Designing an antibody Fv against a DUF503 protein

The target was a DUF503 domain-containing protein from Pseudomonadota, possibly a single domain of the full protein. Its site spanned a helical face rich in basic and amide side chains, together with neighboring strands and a short loop. Every structure and binding effect described here was computed, and none was measured.

Target sequence: MVHPGINCPRRIEVMHIEVLTMTFSLPGCQSLKEKRQRVNGIRDKFGKHTQIALVETGRQDDLLSAEWTLIFAGNNKKAGNRLLQKTRQEIMAYVDAEIVREERVIL

Starting design: VH: EVQLVESGGGLVQPGGSLRLSCAASGFTFSDYEMNWVRQAPGKGLEWVGFIRDKSKGETTEYSTSVKGRFTISRDNSKNTLYLQMNSLRAEDTAVYYCARQTVFNYFPFWGQGTLVTVSS VL: DIQMTQSPSSLSASVGDRVTITCRASSSENNLHWYQQKPGKAPKLLIYDDEFLNSGVPSRFSGSGSGTDYTLTISSLQPEDFATYYCQQYSSNRFTFGQGTKLEIK

Here is the predicted structure of the unmutated complex.
């Protein structure tokens, strides 16, 4: 429907959706089992947050790299930015890996 | 290790032209948005402009003080950022820094700067 | 156009003092970053996204923001903290720096 004039719009709530994709280098990783042990810890530790979804989005078969995406959704841009940056910083402190690329999209 | 090294500064007369270069190493240059920031003697930092990374078409943005006179370009095969400065004025006298931008829009890496002096 | 005003423009303080520098921005929706610049050197990132310390920055530095007012605090001033401090924001495809705060150590 190109024109939603049939439904009277209520006050539009501002939705903030911020997506951060991180590519990690895993130097010295010698097996997919070792890789899974390193990166599954990220999901277990950070994947249960109610306002941030954490998804492995690529490089599943690459021994020396991993790709994870954080997604924030909520009503406050500034608080969402802060939570996402804090989560990013905590992941960086937790994982034995280097971020080699980041992509950020605000939807 | 990320390194940025500017060159090409010097003395030039008003109305003249000069091209600055910034040689980059230690990272995948084509993946990053790159900035020029200048500082007149005894003054504060002034943003000059940036060029987007390869995936965003390498489009450019400029401060109003230089738009139409300065052109930012990059050569990803040489890992080099350029600033072409035309119609130079005395107020363009400054140290010119290149800086690497993050996706959160701040600058963790800077070059050492190159001095441009516009004087008759 | 984003406008950013730092205060004070300059100050003198003694080693051990608590120092606070303020940056007032035209918008509260954008994150603010702090840089230190020593004479003759390039700026150095201190704090990003209002409050997060850059790697290698001493813990005596801290940042905060409330509304459009952002502060950089040095809890116990050291002689090497003599420098000029700049805040910075990004909005609408443009970067803006504050005019700077020069900190002199007595």
């Amino acid at each position: 429907m190109v024109h939603p004039g049939i439904n009277c719009p209520r006050r539009i709530e501002v939705m903030h959706i911020e997506v951060l994709t991180m590519t990690f280098s895993l130097p010295g990783c010698q097996s997919l089992k070792e890789k899974r042990q390193r990166v599954n810890g990220i999901r277990d530790k950070f994947g249960k947050h109610t306002q941030i979804a954490l998804v492995e989005t690529g490089r599943q078969d690459d021994l020396l790299s991993a790709e994870w995406t954080l997604i924030f959704a909520g009503n406050n841009k500034k608080a969402g930015n802060r939570l996402l940056q804090k989560t990013r910083q905590e992941i960086m402190a937790y994982v034995d890996a280097e971020i080699v690329r980041e992509e950020r999209v605000i939807l | 290790e990320v390194q940025l090294v500017e060159s090409g500064g010097g003395l030039v007369q008003p109305g003249g032209s000069l091209r600055l270069s910034c040689a980059a190493s230690g990272f995948t240059f084509s993946d990053y948005e790159m900035n020029w920031v200048r500082q007149a003697p005894g003054k504060g930092l002034e943003w000059v402009g940036f060029i987007r990374d390869k995936s965003k078409g390498e489009t450019t943005e400029y401060s109003t003080s230089v738009k139409g006179r300065f052109t930012i370009s990059r050569d990803n095969s040489k890992n080099t950022l350029y600033l072409q400065m035309n119609s130079l004025r005395a107020e363009d006298t400054a140290v010119y820094y290149c800086a690497r931008q993050t996706v959160f829009n701040y600058f963790p890496f800077w070059g050492q700067g190159t001095l441009v002096t516009v004087s008759s | 156009d984003i406008q950013m005003t730092q205060s004070p423009s300059s100050l003198s303080a003694s080693v051990g003092d608590r120092v606070t520098i303020t940056c007032r921005a035209s918008s509260s929706e954008n994150n603010l970053h702090w840089y230190q610049q020593k004479p003759g050197k390039a700026p150095k990132l201190l704090i990003y996204d209002d409050e997060f310390l850059n790697s290698g920055v001493p813990s005596r530095f801290s940042g905060s923001g409330s509304g459009t007012d952002y502060t950089l605090t040095i809890s116990s001033l050291q002689p090497e903290d003599f420098a000029t401090y700049y805040c910075q924001q990004y909005s609408s495809n443009r970067f803006t720096f504050g005019q700077g705060t020069k900190l002199e150590i007595k």

Numbering runs sequentially along each chain rather than following an antibody scheme. H: and L: mark the binder's heavy and light chains, and residues without a prefix belong to the target. Each variant was built on, and compared with, the best design so far, called the incumbent.

1. The changes H:D31N, H:Y32H and H:V103L together made predicted affinity fall sharply. In CDR-H1, H:Asn31 hydrogen-bonded to Arg101, where the aspartate had rested, while H:His32 lost the tyrosine's faint contact with Val100. In CDR-H3, H:Leu103 kept the valine's contacts with Glu102 and Arg104 and added Glu103. Elsewhere, L:Asn30 lost a hydrogen bond to Lys78, but these modest shifts did not explain so large a fall.

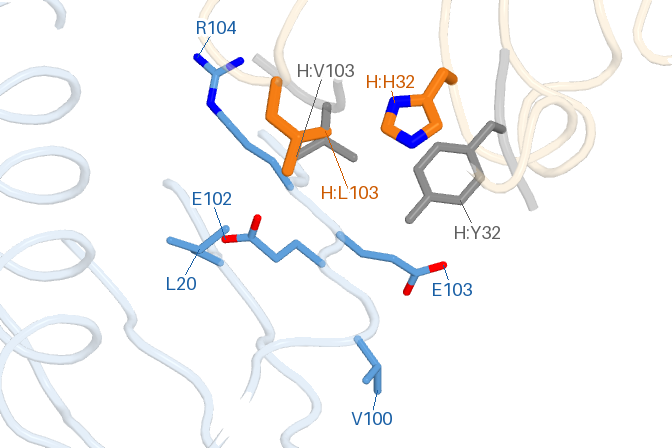
H:V103L and H:Y32H are shown with Val100, Glu102, Glu103 and Arg104, with old side chains in gray, new ones in orange and target residues in blue. These views use one predicted model apiece and draw its polar contacts as dashes; the text follows the consensus of the predictions, so the two can differ.

2. H:D31E alone was predicted to destabilize the complex. The longer acid stayed against Arg101 and formed a salt bridge with it, but H:Phe104 lost contact with Arg88. The added charge pair may have come at the expense of the fit elsewhere.

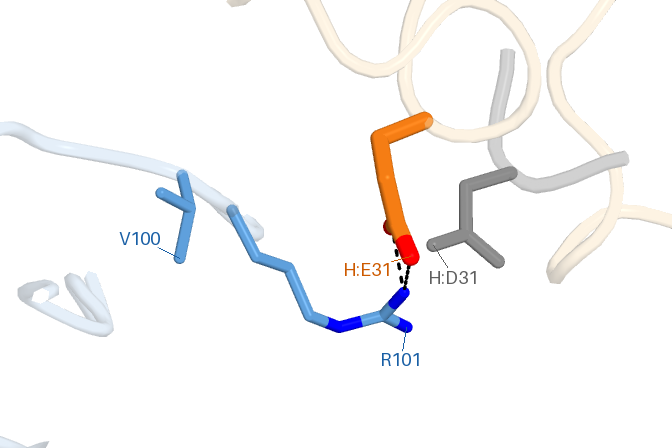
H:D31E is shown with Val100 and Arg101.

3. With L:N31F, predicted affinity dropped steeply. The CDR-L1 asparagine had only grazed Lys78 and Asn81, yet the variant could not be placed reliably on the target. A bulky aromatic ring probably suited this polar patch poorly.

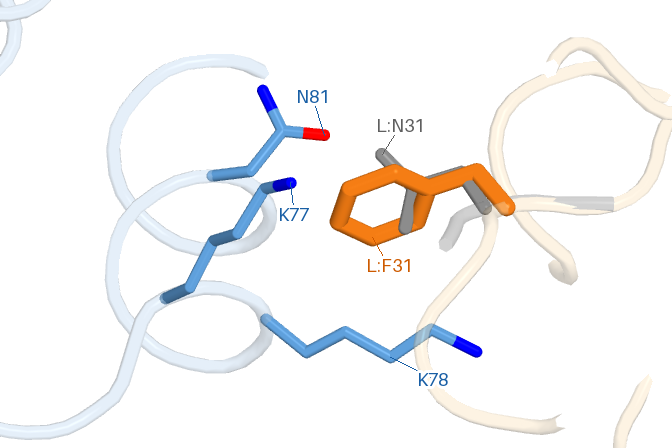
L:N31F is shown beside Lys77, Lys78 and Asn81.

4. Combining H:F104M, H:N105A and L:N31R was predicted to destabilize the complex severely, and no dependable binding arrangement emerged. In CDR-H3, H:Phe104 had lain against Leu20, Gln85, Arg88 and Arg104, bridging helix and strands, while H:Asn105 had just brushed Arg104. Losing the ring or bringing a positive charge near Lys78 could each have hurt.

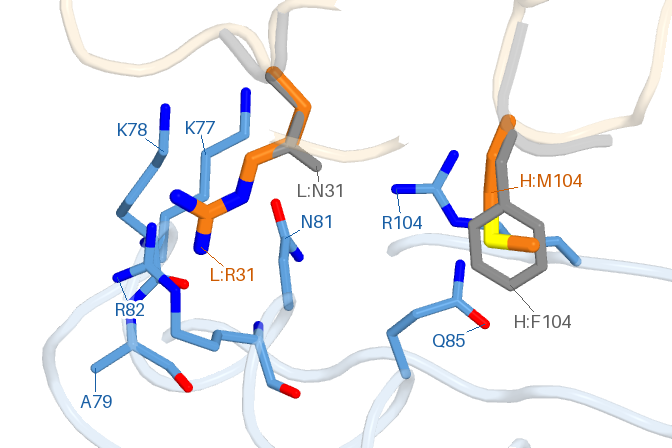
H:F104M and L:N31R are laid onto the earlier design's pose, near Lys78, Asn81, Arg82, Gln85 and Arg104.

5. A large fall in predicted affinity followed H:F104L, L:D50E and L:F52R, again with the binder's position uncertain. Leucine lacked the flat ring of H:Phe104. In CDR-L2, L:Asp50 had formed salt bridges with Lys78 and Arg82, and L:Phe52 had covered Arg82, Gln85 and Lys86. Arginine there might have been repelled, but no single change could be blamed.

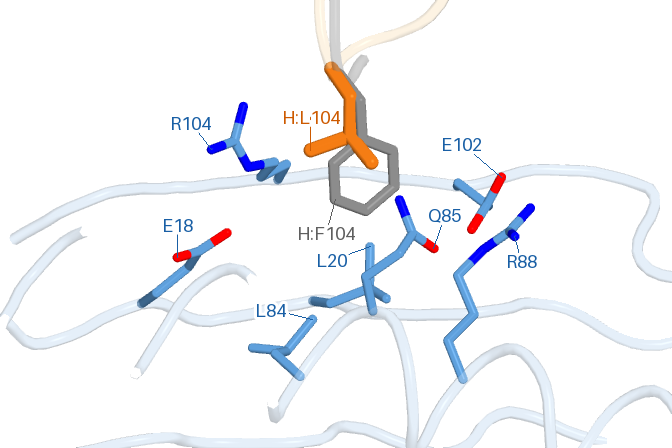
H:F104L is laid onto the earlier design's pose, among Leu20, Leu84, Gln85, Arg88 and Arg104.

6. When H:P108A, L:N30G and L:N31P were made together, predicted affinity fell. H:108 made no lasting target contact as either residue. CDR-L1 lost the backbone hydrogen bond from L:Asn30 to Lys78 and the light contacts of L:Asn31. Adjacent glycine and proline residues may have reshaped the loop.

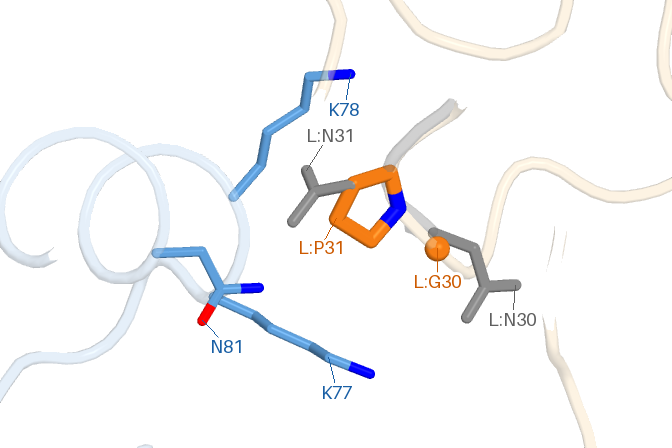
L:N30G and L:N31P are shown near Lys77, Lys78 and Asn81.

7. The set H:Y32M, L:N31D and L:D49S was predicted to stabilize the complex, and this variant became the incumbent. L:Asp31 formed a salt bridge with Arg82, which the asparagine had not reached. L:Ser49 kept the former aspartate's hydrogen bond to Gln85 and added one from its backbone to Arg82. H:Met32, like the tyrosine, only skimmed Val100, while H:Asp31 gained a salt bridge with Arg101. Better pairing with these arginines plausibly outweighed lost contacts, including the bond from L:Asn30 to Lys78.

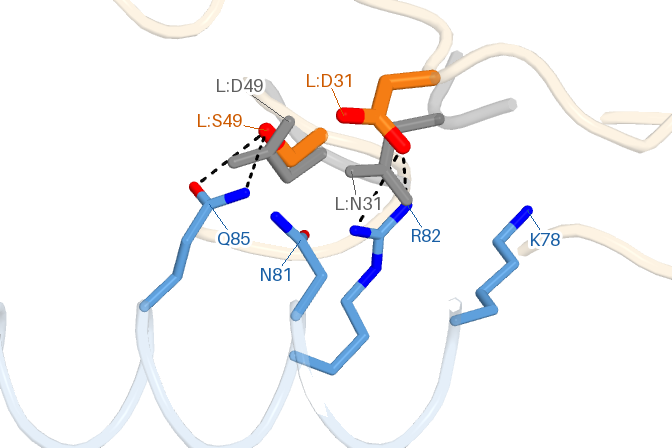
L:N31D and L:D49S are shown with Lys78, Asn81, Arg82 and Gln85.

8. The single change H:F104S lowered predicted affinity greatly and left the binding geometry unresolved. The ring had contacted Leu20, Gln85 and Arg104, a surface that a small polar serine could hardly cover. This variant isolated the position and suggested that the phenylalanine was an anchor.

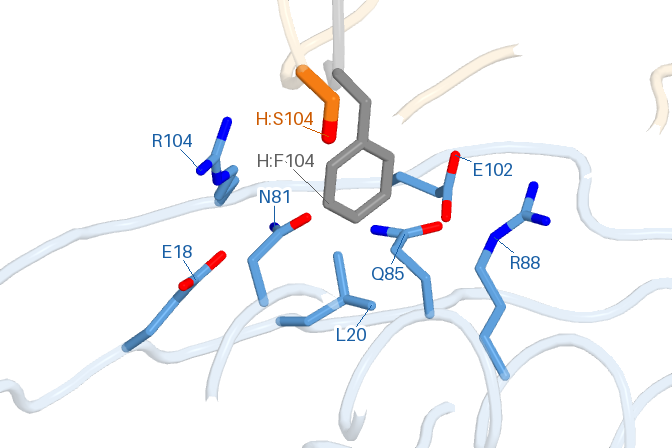
H:F104S is shown among Leu20, Gln85, Arg88 and Arg104.

9. H:M32F, L:S49D and L:D50N were together predicted to destabilize the complex strongly. H:Phe32 spread across Val100, Arg101 and Glu102. The restored L:Asp49 traded the serine's hydrogen bonds for close contact with Gln85 and a salt bridge with Arg82, while L:Asn50 lost the salt bridges to Lys78 and Arg82. An acid at L:49 may have been a poor substitute for one at L:50, although the new ring could also have been responsible.

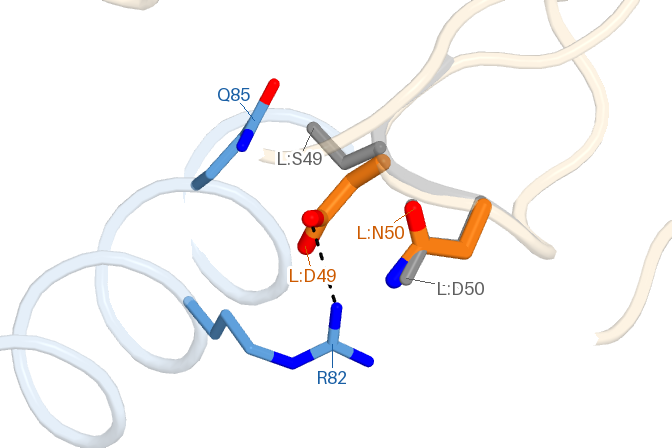
L:S49D and L:D50N are shown with Arg82 and Gln85, with the old binder laid onto the new pose.

10. Predicted affinity fell far with H:M32F, L:S28D and L:Y48N. H:Phe32 again covered Val100 through Glu102. L:Asp28 lost the serine's slight contact with Lys78, and the framework residue L:Asn48 preserved the tyrosine's hydrogen bond to Gln89. Meanwhile, L:Asp50 let go of Lys78 and L:Phe52 left Arg82. The ring at H:32 may have shifted the binder, but it was never tested alone.

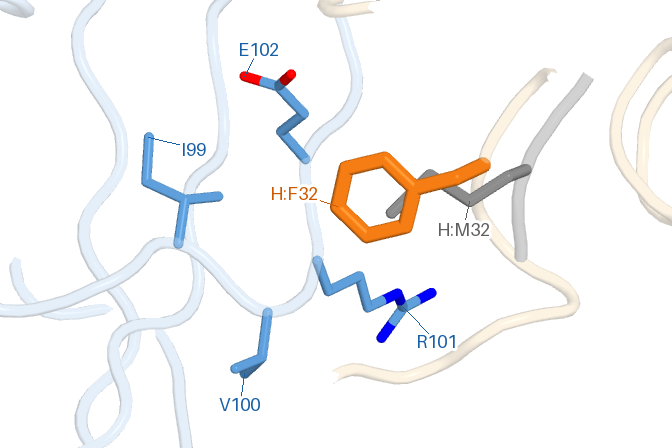
H:M32F is shown beside Ile99, Val100, Arg101 and Glu102.

11. The variant carrying H:V103I, L:N30Y and L:D31S showed a steep decline in predicted affinity. H:Ile103 reproduced the valine's contacts, and L:Tyr30 stayed as marginal to Lys78 as the asparagine had been. L:Ser31 exchanged the salt bridge with Arg82 for a hydrogen bond to Asn81, and L:Phe52 also lost Arg82. Removing an acid beside the basic helix was one plausible cause.

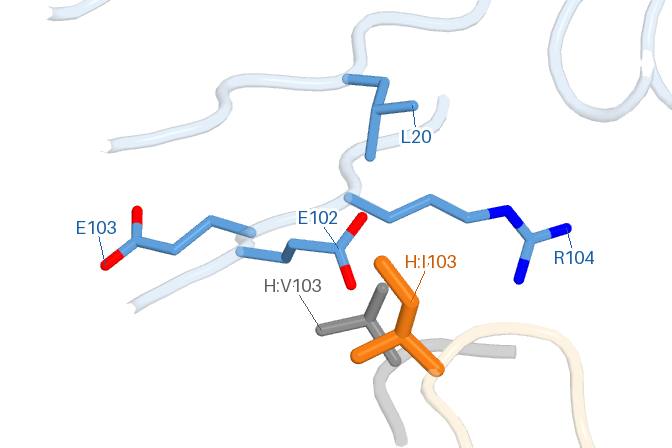
H:V103I is shown with Leu20, Glu102, Glu103 and Arg104.

12. H:K56Y, in CDR-H2, was predicted to destabilize the complex. The lysine had been at the edge of contact with Glu103, whereas the tyrosine found no stable partner. A weak charge attraction may have been lost, and the salt bridge from L:Asp50 to Lys78 also disappeared.

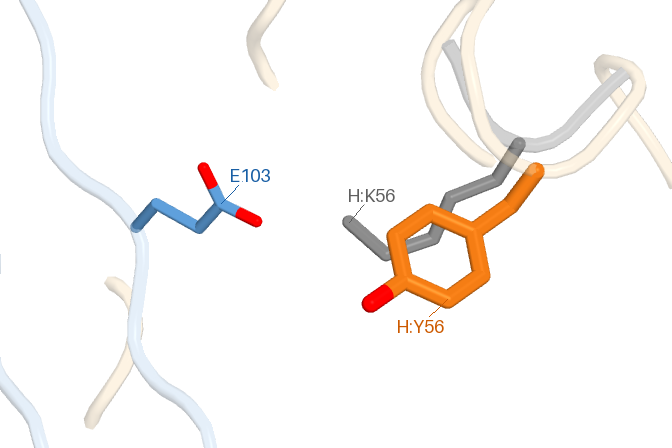
H:K56Y is shown with Glu103.

13. Under H:N105R, predicted affinity fell. The asparagine had lightly met Arg104, but the arginine held no consistent contact, perhaps because the like charges repelled. H:Thr28 and H:Arg100 gained hydrogen bonds to the target's backbone, while L:Phe52 lost Gln85.

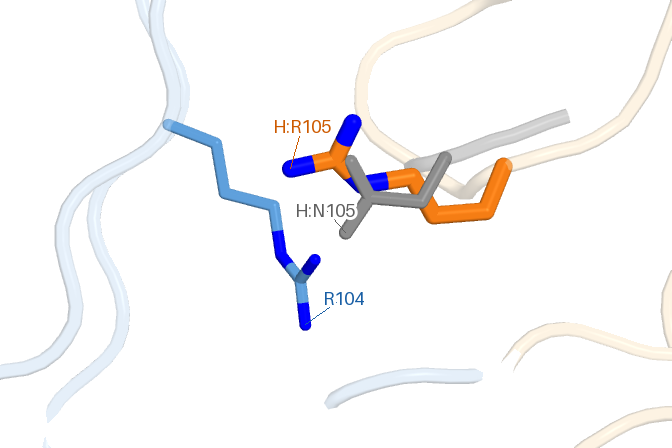
H:N105R is shown with Arg104.

14. With L:E51N, predicted affinity rose, and the change was carried forward. The CDR-L2 glutamate had lain along Arg82 in a salt bridge, and the asparagine offered a hydrogen bond instead. With L:Asp31 and L:Asp50 already near that arginine, a neutral partner may have eased crowding among acids. L:Asp50 lost Lys78, while H:Phe27 and H:Thr28 engaged Val100. The backbone pairing of H:Thr28 had also appeared in lower-ranked variants, so it could not explain the gain alone.

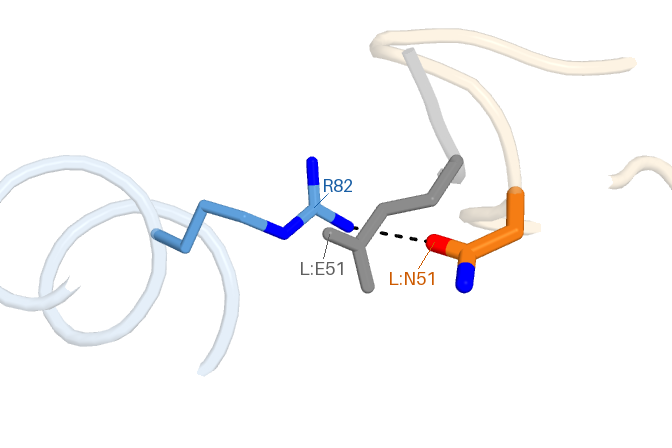
L:E51N is shown with Arg82.

15. H:G26A, H:P108E and H:F109Y were jointly predicted to stabilize the complex, and all were kept. In CDR-H3, H:Glu108 formed a salt bridge with Arg88 and a hydrogen bond to Gln89, where proline had made no regular contact. H:Tyr109 turned a glancing contact with Glu98 into a close, hydrogen-bonded one, and H:Val2 also engaged Glu98. H:Ala26, like glycine, scarcely reached Val100. The new acid may have offset the close approach of H:Arg100 to Arg88, though no change was isolated.

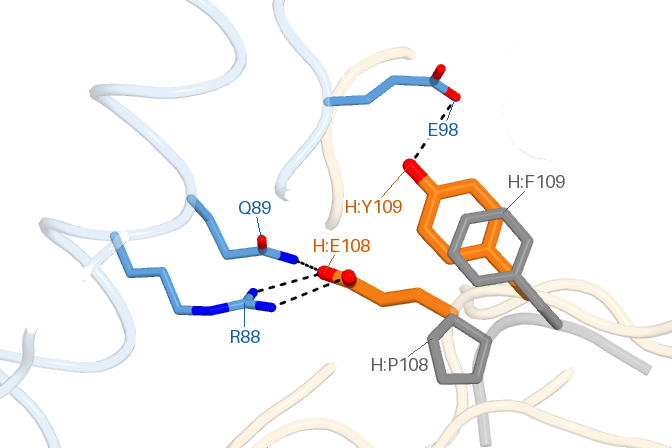
H:P108E and H:F109Y are shown with Arg88, Gln89 and Glu98.

Variant 15 was the best overall, with a confidently modelled interface and predicted affinity far above that of the start. It carried H:G26A, H:Y32M, H:P108E, H:F109Y, L:N31D, L:D49S and L:E51N.

Final design: VH: EVQLVESGGGLVQPGGSLRLSCAASAFTFSDMEMNWVRQAPGKGLEWVGFIRDKSKGETTEYSTSVKGRFTISRDNSKNTLYLQMNSLRAEDTAVYYCARQTVFNYFEYWGQGTLVTVSS VL: DIQMTQSPSSLSASVGDRVTITCRASSSENDLHWYQQKPGKAPKLLIYSDNFLNSGVPSRFSGSGSGTDYTLTISSLQPEDFATYYCQQYSSNRFTFGQGTKLEIK

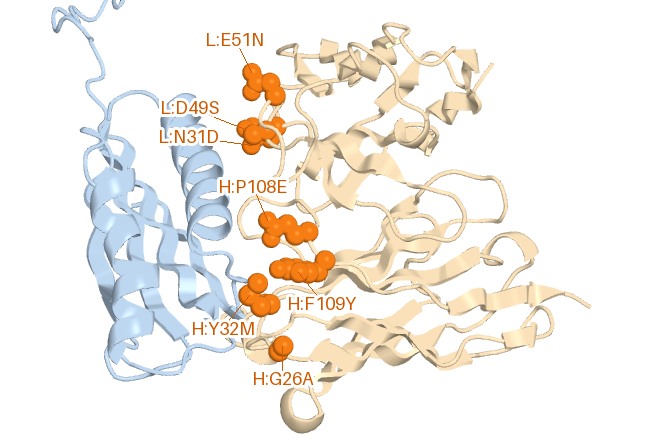
The whole final complex is shown with the target in pale blue, the binder in pale orange and the side chains that differ from the start as orange spheres.

The predictions favored an aromatic anchor at H:104, seated between Leu20, Arg104 and the helix. Around Arg82 they favored mixed partners: an acid at L:50, small neutral hydrogen-bonding residues at L:49 and L:51, and phenylalanine at L:52. Aspartate was the preferred residue at L:31, although in the final model it bonded to Gln85 instead of Arg82. The best design also offered acids to Arg88 and Arg101 from H:108 and H:31, a tyrosine to Glu98 from H:109, and backbone hydrogen bonds along the strand from H:Thr28 and H:Val103.

The predictions disfavored removing the H:104 ring, placing phenylalanine at L:31, lengthening the acid at H:31, putting arginine at H:105 and swapping H:Lys56 for tyrosine. Larger residues at H:103 and phenylalanine at H:32 appeared only in poorer combinations, so the case against them was less direct. On this largely basic site, the placement of each acid seemed to matter more than adding salt bridges.